The target is a CYTH domain-containing protein from Paenibacillus.

Target sequence: MAQEIERKYLLTGYPDNLNITRTQEIDQTYLASTESESLRVRRLLSNGEESFTMTHKAGRGISRDETEFQIGADMYEQLTERLQVTPLKKTRHKVLIDGRTYDMDIYHNTVQQGLMTIEIEFDSEDEFRAYQAPDWFGEDVTEQEKYLNSRLWQDIQSH

Starting binder sequence: MTFQEQLYEIMLEMEKEKVEKLLKHYKRMYKVLEKTGEDKEGMYFLKRFIKAMEKALEEKDKQ

Predicted complex (target, then binder):
């Protein structure tokens, strides 16, 4: 069991000298989703190697339970092929800033053009509440449902 | 549609033999997690996922 406590910010740019430690290309598809639960599959490409995961998230608010499984390519293809839907596509850079790792996402096919976000996870709600972002981060959109990946994905399907 | 209903419909859409393989795999994984007790929320999800697969297989066997 893993709890996920995180903040999300919009970006309009970033410093030239960011320490990018890893880059992943991600295709993401939702299999089931309600306001309190979601099940998604991902195809991840990193360093020329593919991997596939299935992730369940449960809960509402700032803290959600997350369970993730590795799956095979054949399972991923069967699950996604039958849906006949468009995956949410993004590049994820893992960025190290002041000893902390962030996920910087550059979205490629969201309805909103040029969408870029940065996320950070916390070990506790106290850390979440005390966190102060660098000045170059944009708007805090943590609690804006329209920036949930499940909602961004849904919007693609209906555009 | 409820989350459980959505899980069931996905399993109905998959080929029977693929659902059978998936069911076998996740039943084994559930037993491993049960022994360790490490992921109670994951076990709860797996139980519901397994139930959806079993229900879908029952329906496929009727047709």
């Amino acid at each position: 069991m893993a709890q996920e406590i995180e903040r999300k910010y919009l970006l309009t740019g970033y410093p030239d000298n960011l320490n990018i430690t890893r880059t992943q290309e991600i295709d993401q598809t939702y299999l089931a989703s309600t306001e309190s639960e979601s099940l998604r599959v991902r195809r991840l490409l990193s360093n020329g190697e593919e991997s596939f995961t299935m992730t369940h998230k449960a809960g509402r608010g700032i803290s959600r339970d997350e369970t993730e499984f590795q799956i095979g390519a054949d399972m991923y293809e069967q699950l996604t092929e039958r849906l006949q839907v468009t995956p949410l596509k993004k590049t994820r850079h893992k960025v190290l800033i002041d000893g902390r790792t962030y996920d910087m996402d550059i979205y490629h096919n969201t309805v909103q053009q040029g969408l870029m976000t940065i996320e950070i996870e916390f070990d506790s709600e106290d850390e979440f509440r005390a966190y102060q972002a660098p000045d170059w981060f944009g708007e805090d959109v943590t609690e804006q449902e329209k920036y949930l990946n499940s909602r961004l994905w849904q919007d693609i399907q209906s555009h | 549609m409820t989350f459980q209903e959505q899980l069931y419909e996905i399993m109905l859409e998959m080929e029977k033999e693929k659902v059978e393989k998936l069911l076998k795999h996740y039943k084994r994984m559930y037993k491993v997690l049960e022994k360790t007790g490490e992921d109670k929320e994951g076990m709860y999800f797996l139980k519901r996922f397994i139930k959806a697969m079993e229900k879908a297989l029952e329906e496929k066997d009727k047709q």

All structures here are modelled, and every verdict on binding comes from computation rather than experiment.

What does K40Q, in the binder's third helix, do?

Prediction: The replacement is predicted to be neutral. Neither lysine nor glutamine keeps a steady contact with the target. The starting binder remains the reference, the best design so far, on which each step is built and judged.

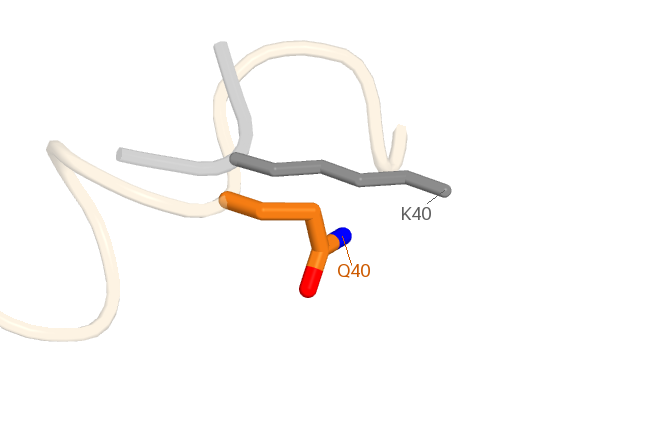
K40Q, with the old side chain gray and the new one orange; target residues, blue in close-ups, are too distant to appear here. Throughout, dashed lines are the polar contacts of just the one model drawn; the text follows the consensus of the predictions, so the two can differ.

What happens when E15D shortens an acidic side chain in the binder's first loop?

Prediction: This step is predicted to be beneficial. Glutamate only grazes target Q78, whereas aspartate rests against it and forms a salt bridge with target R82. The shorter side chain probably places its charge better. D15 enters the reference.

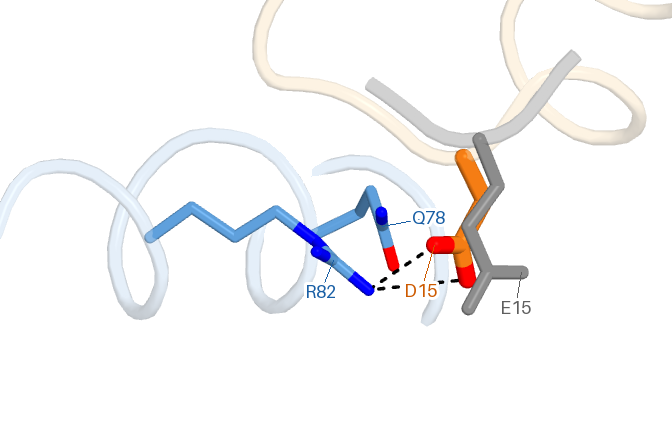
E15D with target Q78 and R82.

How do L7I in the first helix and K18R and L22M in the second fare together?

Prediction: The combination is predicted to be strongly deleterious. All three positions keep their partners. Elsewhere, binder K21 gains a salt bridge with target D74, and binder Y26 shifts from target F69 to M75. These changes do not readily explain the loss, and the reference stands.

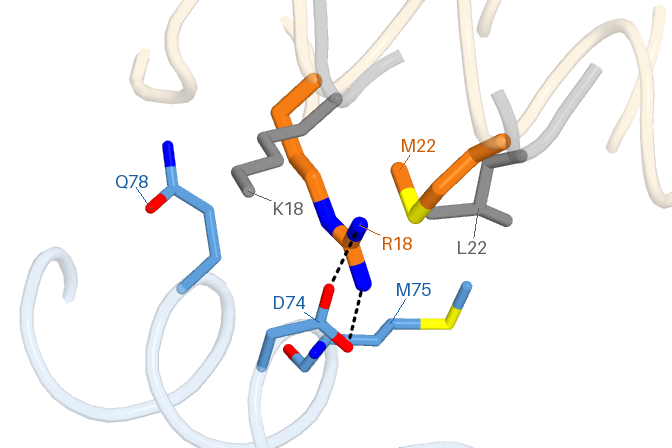
K18R and L22M with target D74, M75 and Q78.

What about K18F alone, in the second helix?

Prediction: It is predicted to be strongly beneficial. Lysine meets only target Q78, while phenylalanine lies across M75, Q78 and L79, plausibly covering a hydrophobic patch on that target helix. Binder E13 also gains contacts with target R82 and L83. F18 is carried forward.

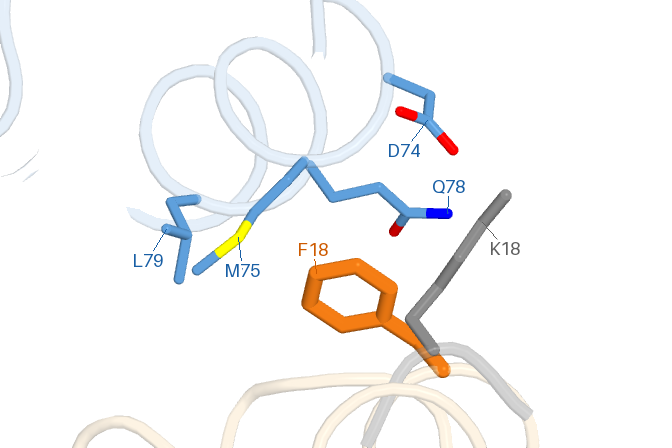
K18F with target D74, M75, Q78 and L79.

What follows from F3G in the first helix, L22A in the second and E38Q in the second loop?

Prediction: Together they are predicted to be strongly deleterious, and none is kept. Beforehand, binder F3 nestles among target A32, T34, E37, S38, L39 and H56, binder L22 meets target M75, and binder E38 has no steady partner. Afterwards, the binder cannot be placed reliably. Lost hydrophobic bulk is a likely cause, though no replacement is isolated.

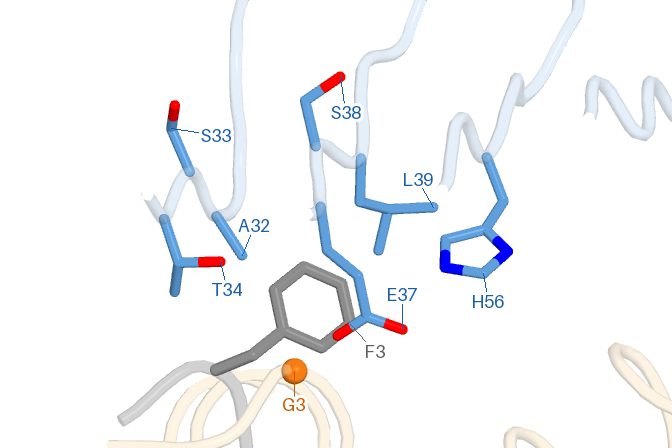
F3G with target residues including A32, E37, L39 and H56.

How does the binder respond to I10V in its first helix plus H25Y and Y26F in its second?

Prediction: The set is predicted to be beneficial. Valine preserves the contacts with target L31 and L83. Unlike the unengaged histidine, binder Y25 hydrogen-bonds to the backbone of target Q70 and touches M75. Binder position 26 keeps target M54 and trades M75 for F69. The credit cannot be divided, and all three join the reference.

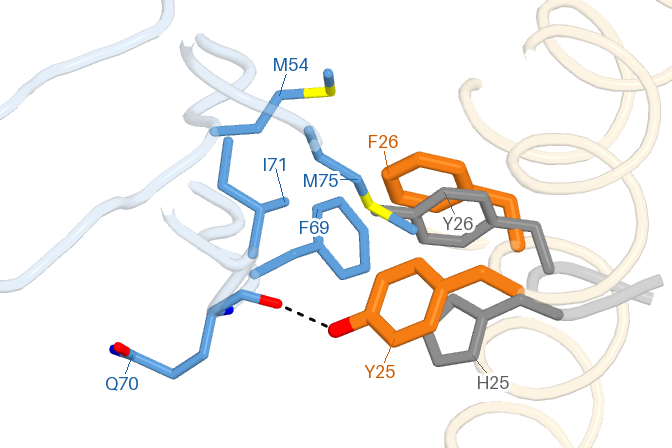
H25Y and Y26F with target M54, F69, Q70, I71 and M75.

What if F3N in the first helix accompanies F18Y and L33Y in the second?

Prediction: This step is predicted to be strongly deleterious and is discarded. Binder N3 hydrogen-bonds to target S33 and E37, binder Y18 to target D74, and binder Y33 to target T67. However, position 3 loses target S38, L39 and H56, and position 18 loses target L79. The new polar bonds apparently cannot repay the lost packing.

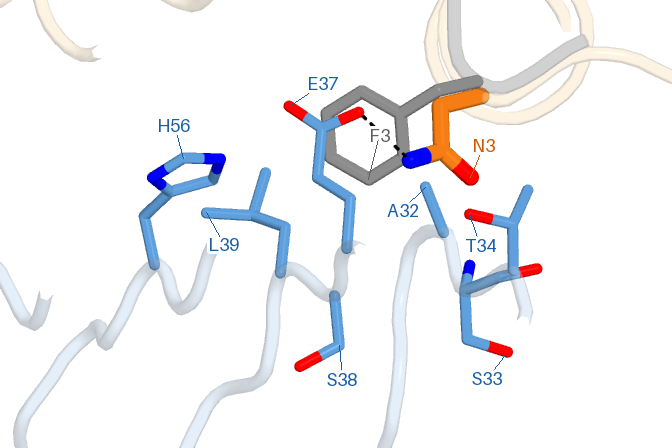
F3N with target residues including S33, E37, L39 and H56.

Does M29V, in the second helix, make a difference?

Prediction: The smaller side chain is predicted to be neutral. Valine leans on target F69 as methionine does, suggesting that either nonpolar residue serves. The reference keeps M29.

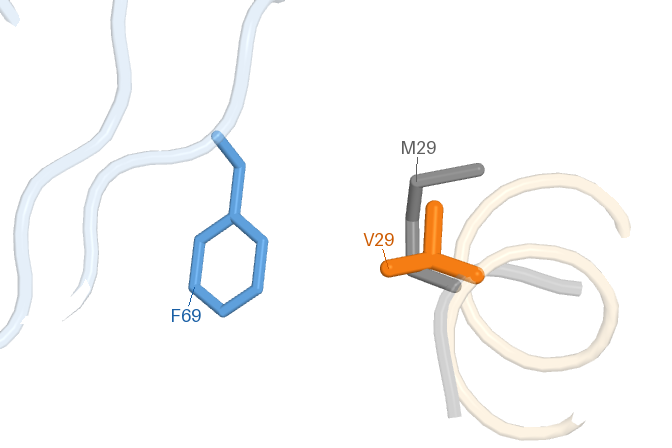
M29V with target F69.

What comes of Q6W and E13L in the first helix, combined with Y25R in the second?

Prediction: The trio is predicted to be strongly deleterious and is dropped. Binder position 6 moves its hydrogen bond from the backbone of target S33 to that of L31, and position 13 loses its bond to target R82. Arginine retains the tyrosine's partners, but binder D39 lets go of target T67. No single change can be blamed.

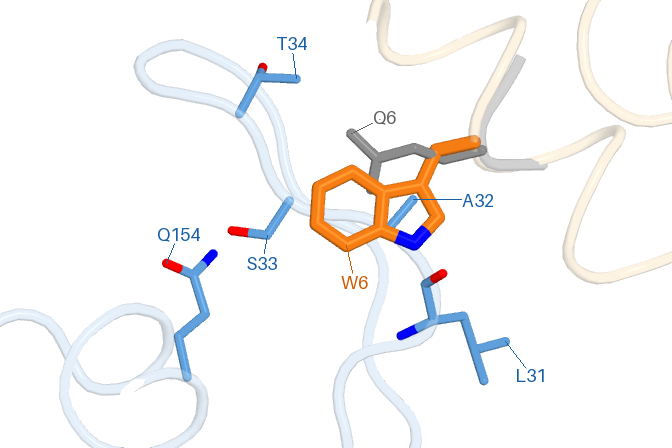
Q6W with target L31, A32, S33, T34 and Q154.

How does V10F, in the first helix, turn out?

Prediction: Phenylalanine here is predicted to be deleterious. It adds target L79 to valine's partners, L31 and L83, but binder M14 loses target L79 and L83, and binder E13 also loses the latter. The ring seems to crowd out its neighbours, and V10 stays.

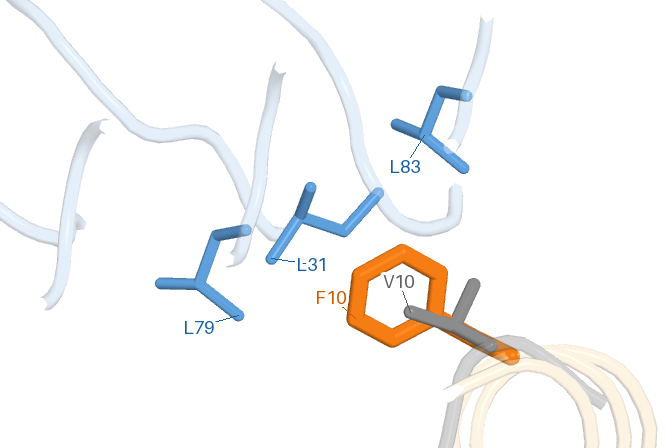
V10F with target L31, L79 and L83.

And V10I, which restores the starting residue?

Prediction: The reversal is predicted to be neutral, so the reference is unchanged. Isoleucine holds target L83, though here not L31. This suggests that the earlier joint gain owes more to H25Y, Y26F or both than to I10V.

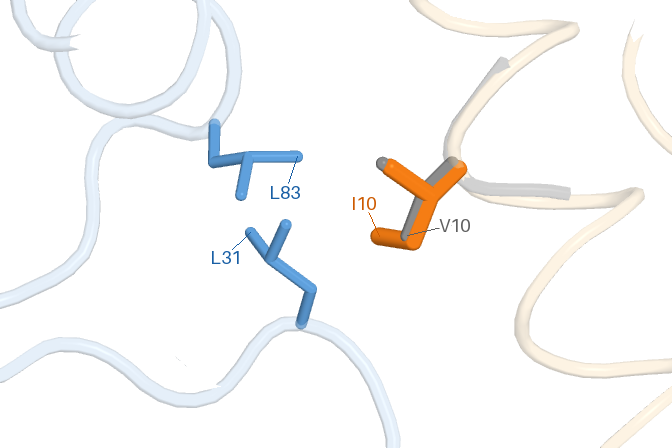
V10I with target L31 and L83.

What is the effect of E13A, at the end of the first helix?

Prediction: Trimming this side chain is predicted to be neutral. Binder E13 touches target L83 and makes a backbone hydrogen bond to target R82, while alanine merely brushes R82. Those contacts appear dispensable, although the reference retains E13.

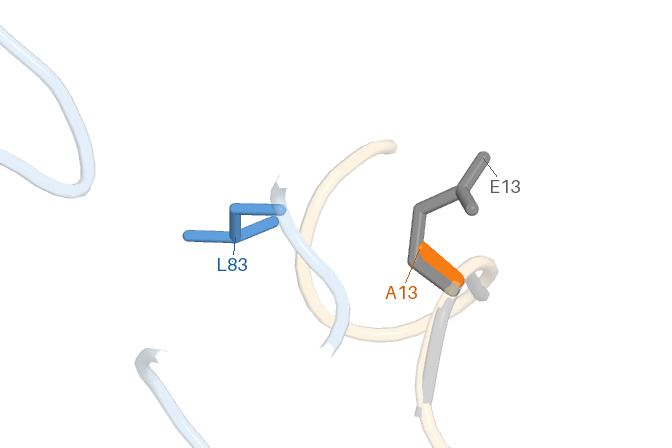
E13A with target L83.

What happens when F18K returns lysine to the second helix?

Prediction: Going back is predicted to be deleterious. Lysine keeps target Q78 but gives up M75 and L79, supporting the idea that this site rewards a hydrophobic side chain. Binder F18 stays.

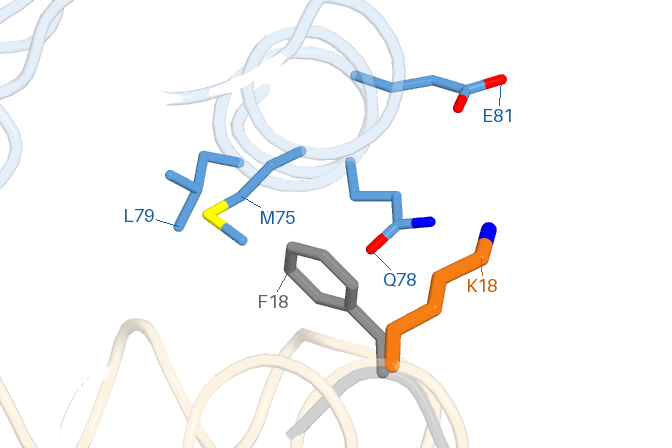
F18K with target M75, Q78, L79 and E81.

How does F18L compare at the same position?

Prediction: Leucine is predicted to be neutral. It loses target M75 but still reaches Q78 and L79, so nonpolar contact with L79 may matter more than an aromatic ring. Lysine, arginine and tyrosine all lack that contact. The reference is unchanged.

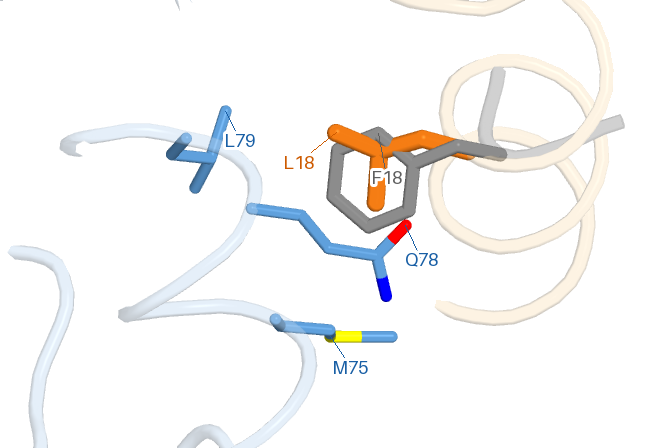
F18L with target M75, Q78 and L79.

What do L22V in the second helix, D39G in the following loop and F45M in the third helix do together?

Prediction: They are predicted to be strongly deleterious and are not adopted. Valine still meets target M75, but glycine loses the hydrogen bond to target T67 and most contact with M1. Methionine keeps target L39 and H56 while missing F69. Any of these changes may contribute.

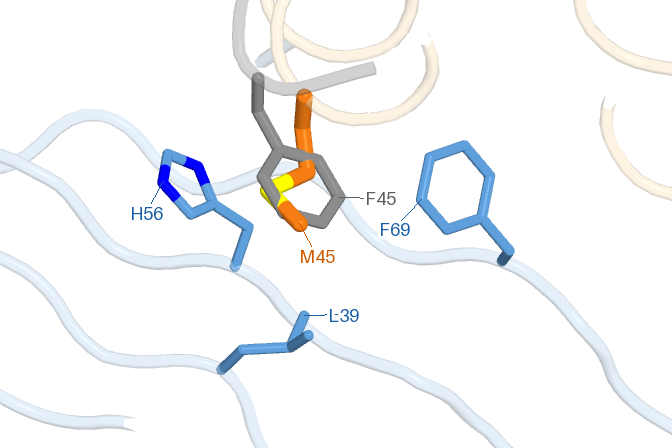
F45M with target L39, H56 and F69.

Where does L7F, in the first helix, lead?

Prediction: This replacement is predicted to be strongly deleterious. Leucine sits against target A32, whereas phenylalanine reaches target L39, and binder F3 loses target H56. Binder Y25 also shifts from target M75 to F69, hinting that the added bulk alters how the whole binder sits. L7 is retained.

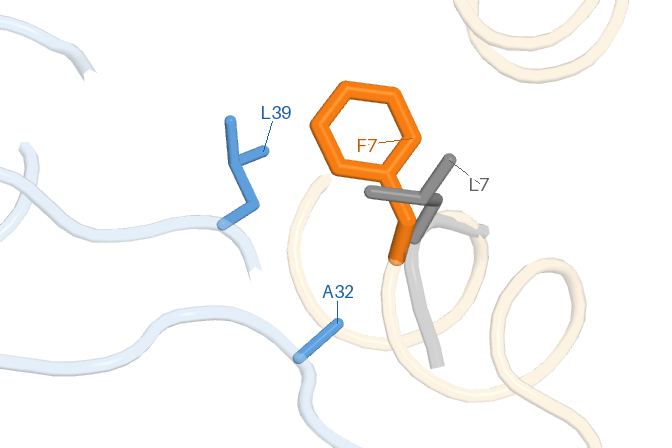
L7F with target A32 and L39.

What about Q6V, one position earlier?

Prediction: Valine is predicted to be deleterious. It still touches target A32, but its side chain cannot make glutamine's hydrogen bond to the backbone of target S33, which probably accounts for the cost. The reference keeps Q6.

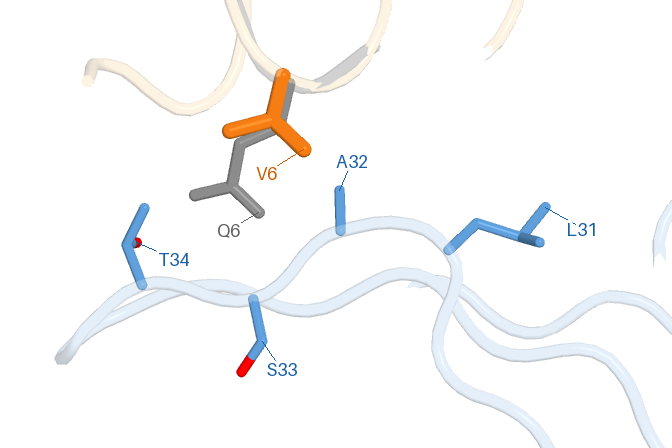
Q6V with target L31, A32, S33 and T34.

How does G42D, in the third helix, fare?

Prediction: Adding this side chain is predicted to be deleterious. Glycine scarcely reaches target T67, while aspartate presses against it and forms a hydrogen bond. Binder D39 loses those same interactions, so the two nearby acids may compete for one partner. G42 remains.

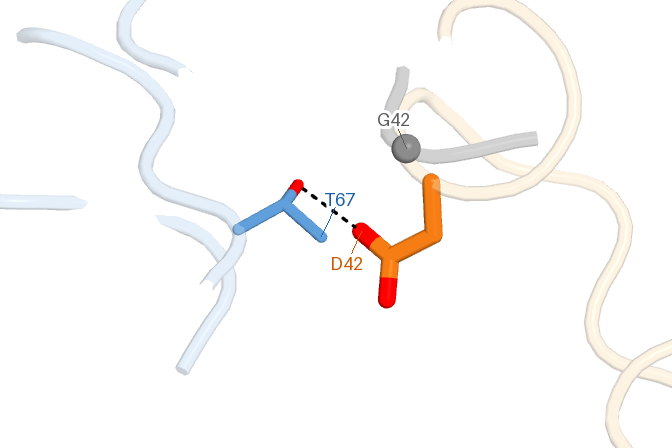
G42D with target T67.

What does F45L do, a turn further along that helix?

Prediction: The step is predicted to be strongly deleterious, and F45 stays. Leucine keeps target H56 and F69 but exchanges L39 for T67, and binder F26 loses target F69. The phenyl ring probably spans this surface in a way that neither leucine nor methionine can.

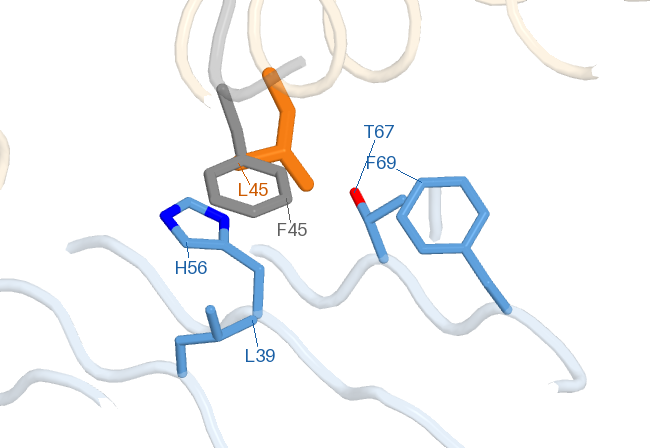
F45L with target L39, H56, T67 and F69.

Which design comes out best overall?

The last reference carries I10V, E15D, K18F, H25Y and Y26F, and its predicted interface is confident and far better than the starting one.

Final binder sequence: MTFQEQLYEVMLEMDKEFVEKLLKYFKRMYKVLEKTGEDKEGMYFLKRFIKAMEKALEEKDKQ

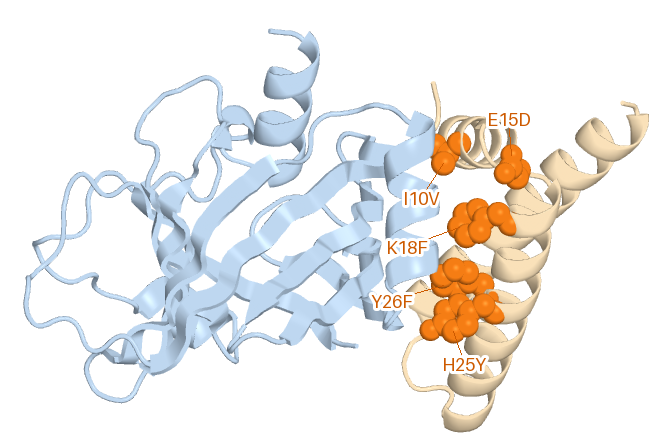
The final complex, with the target pale blue, the binder pale orange and side chains that differ from the start as orange spheres.

What does this target want from a binder?

The predictions favor a broad, closely fitted hydrophobic face. Binder F45 bridges target L39, H56 and F69, and phenylalanine or leucine at binder position 18 covers target L79. Binder F3 beside target L39 and H56, binder L22 and Y25 on target M75, and binder F26 on target M54 and F69 also look favorable, though they are changed only in combinations.

Among polar contacts, the predictions favor a short acid at binder position 15 for target R82 and glutamine at position 6 for the backbone of target S33. Binder positions 13 and 29 tolerate smaller residues. The models argue against phenylalanine at binder positions 7 and 10, where aliphatic side chains fit, and against lysine at 18, aspartate at 42 or giving up the ring at 45. A new contact tends not to help when it displaces one that a neighbour already makes.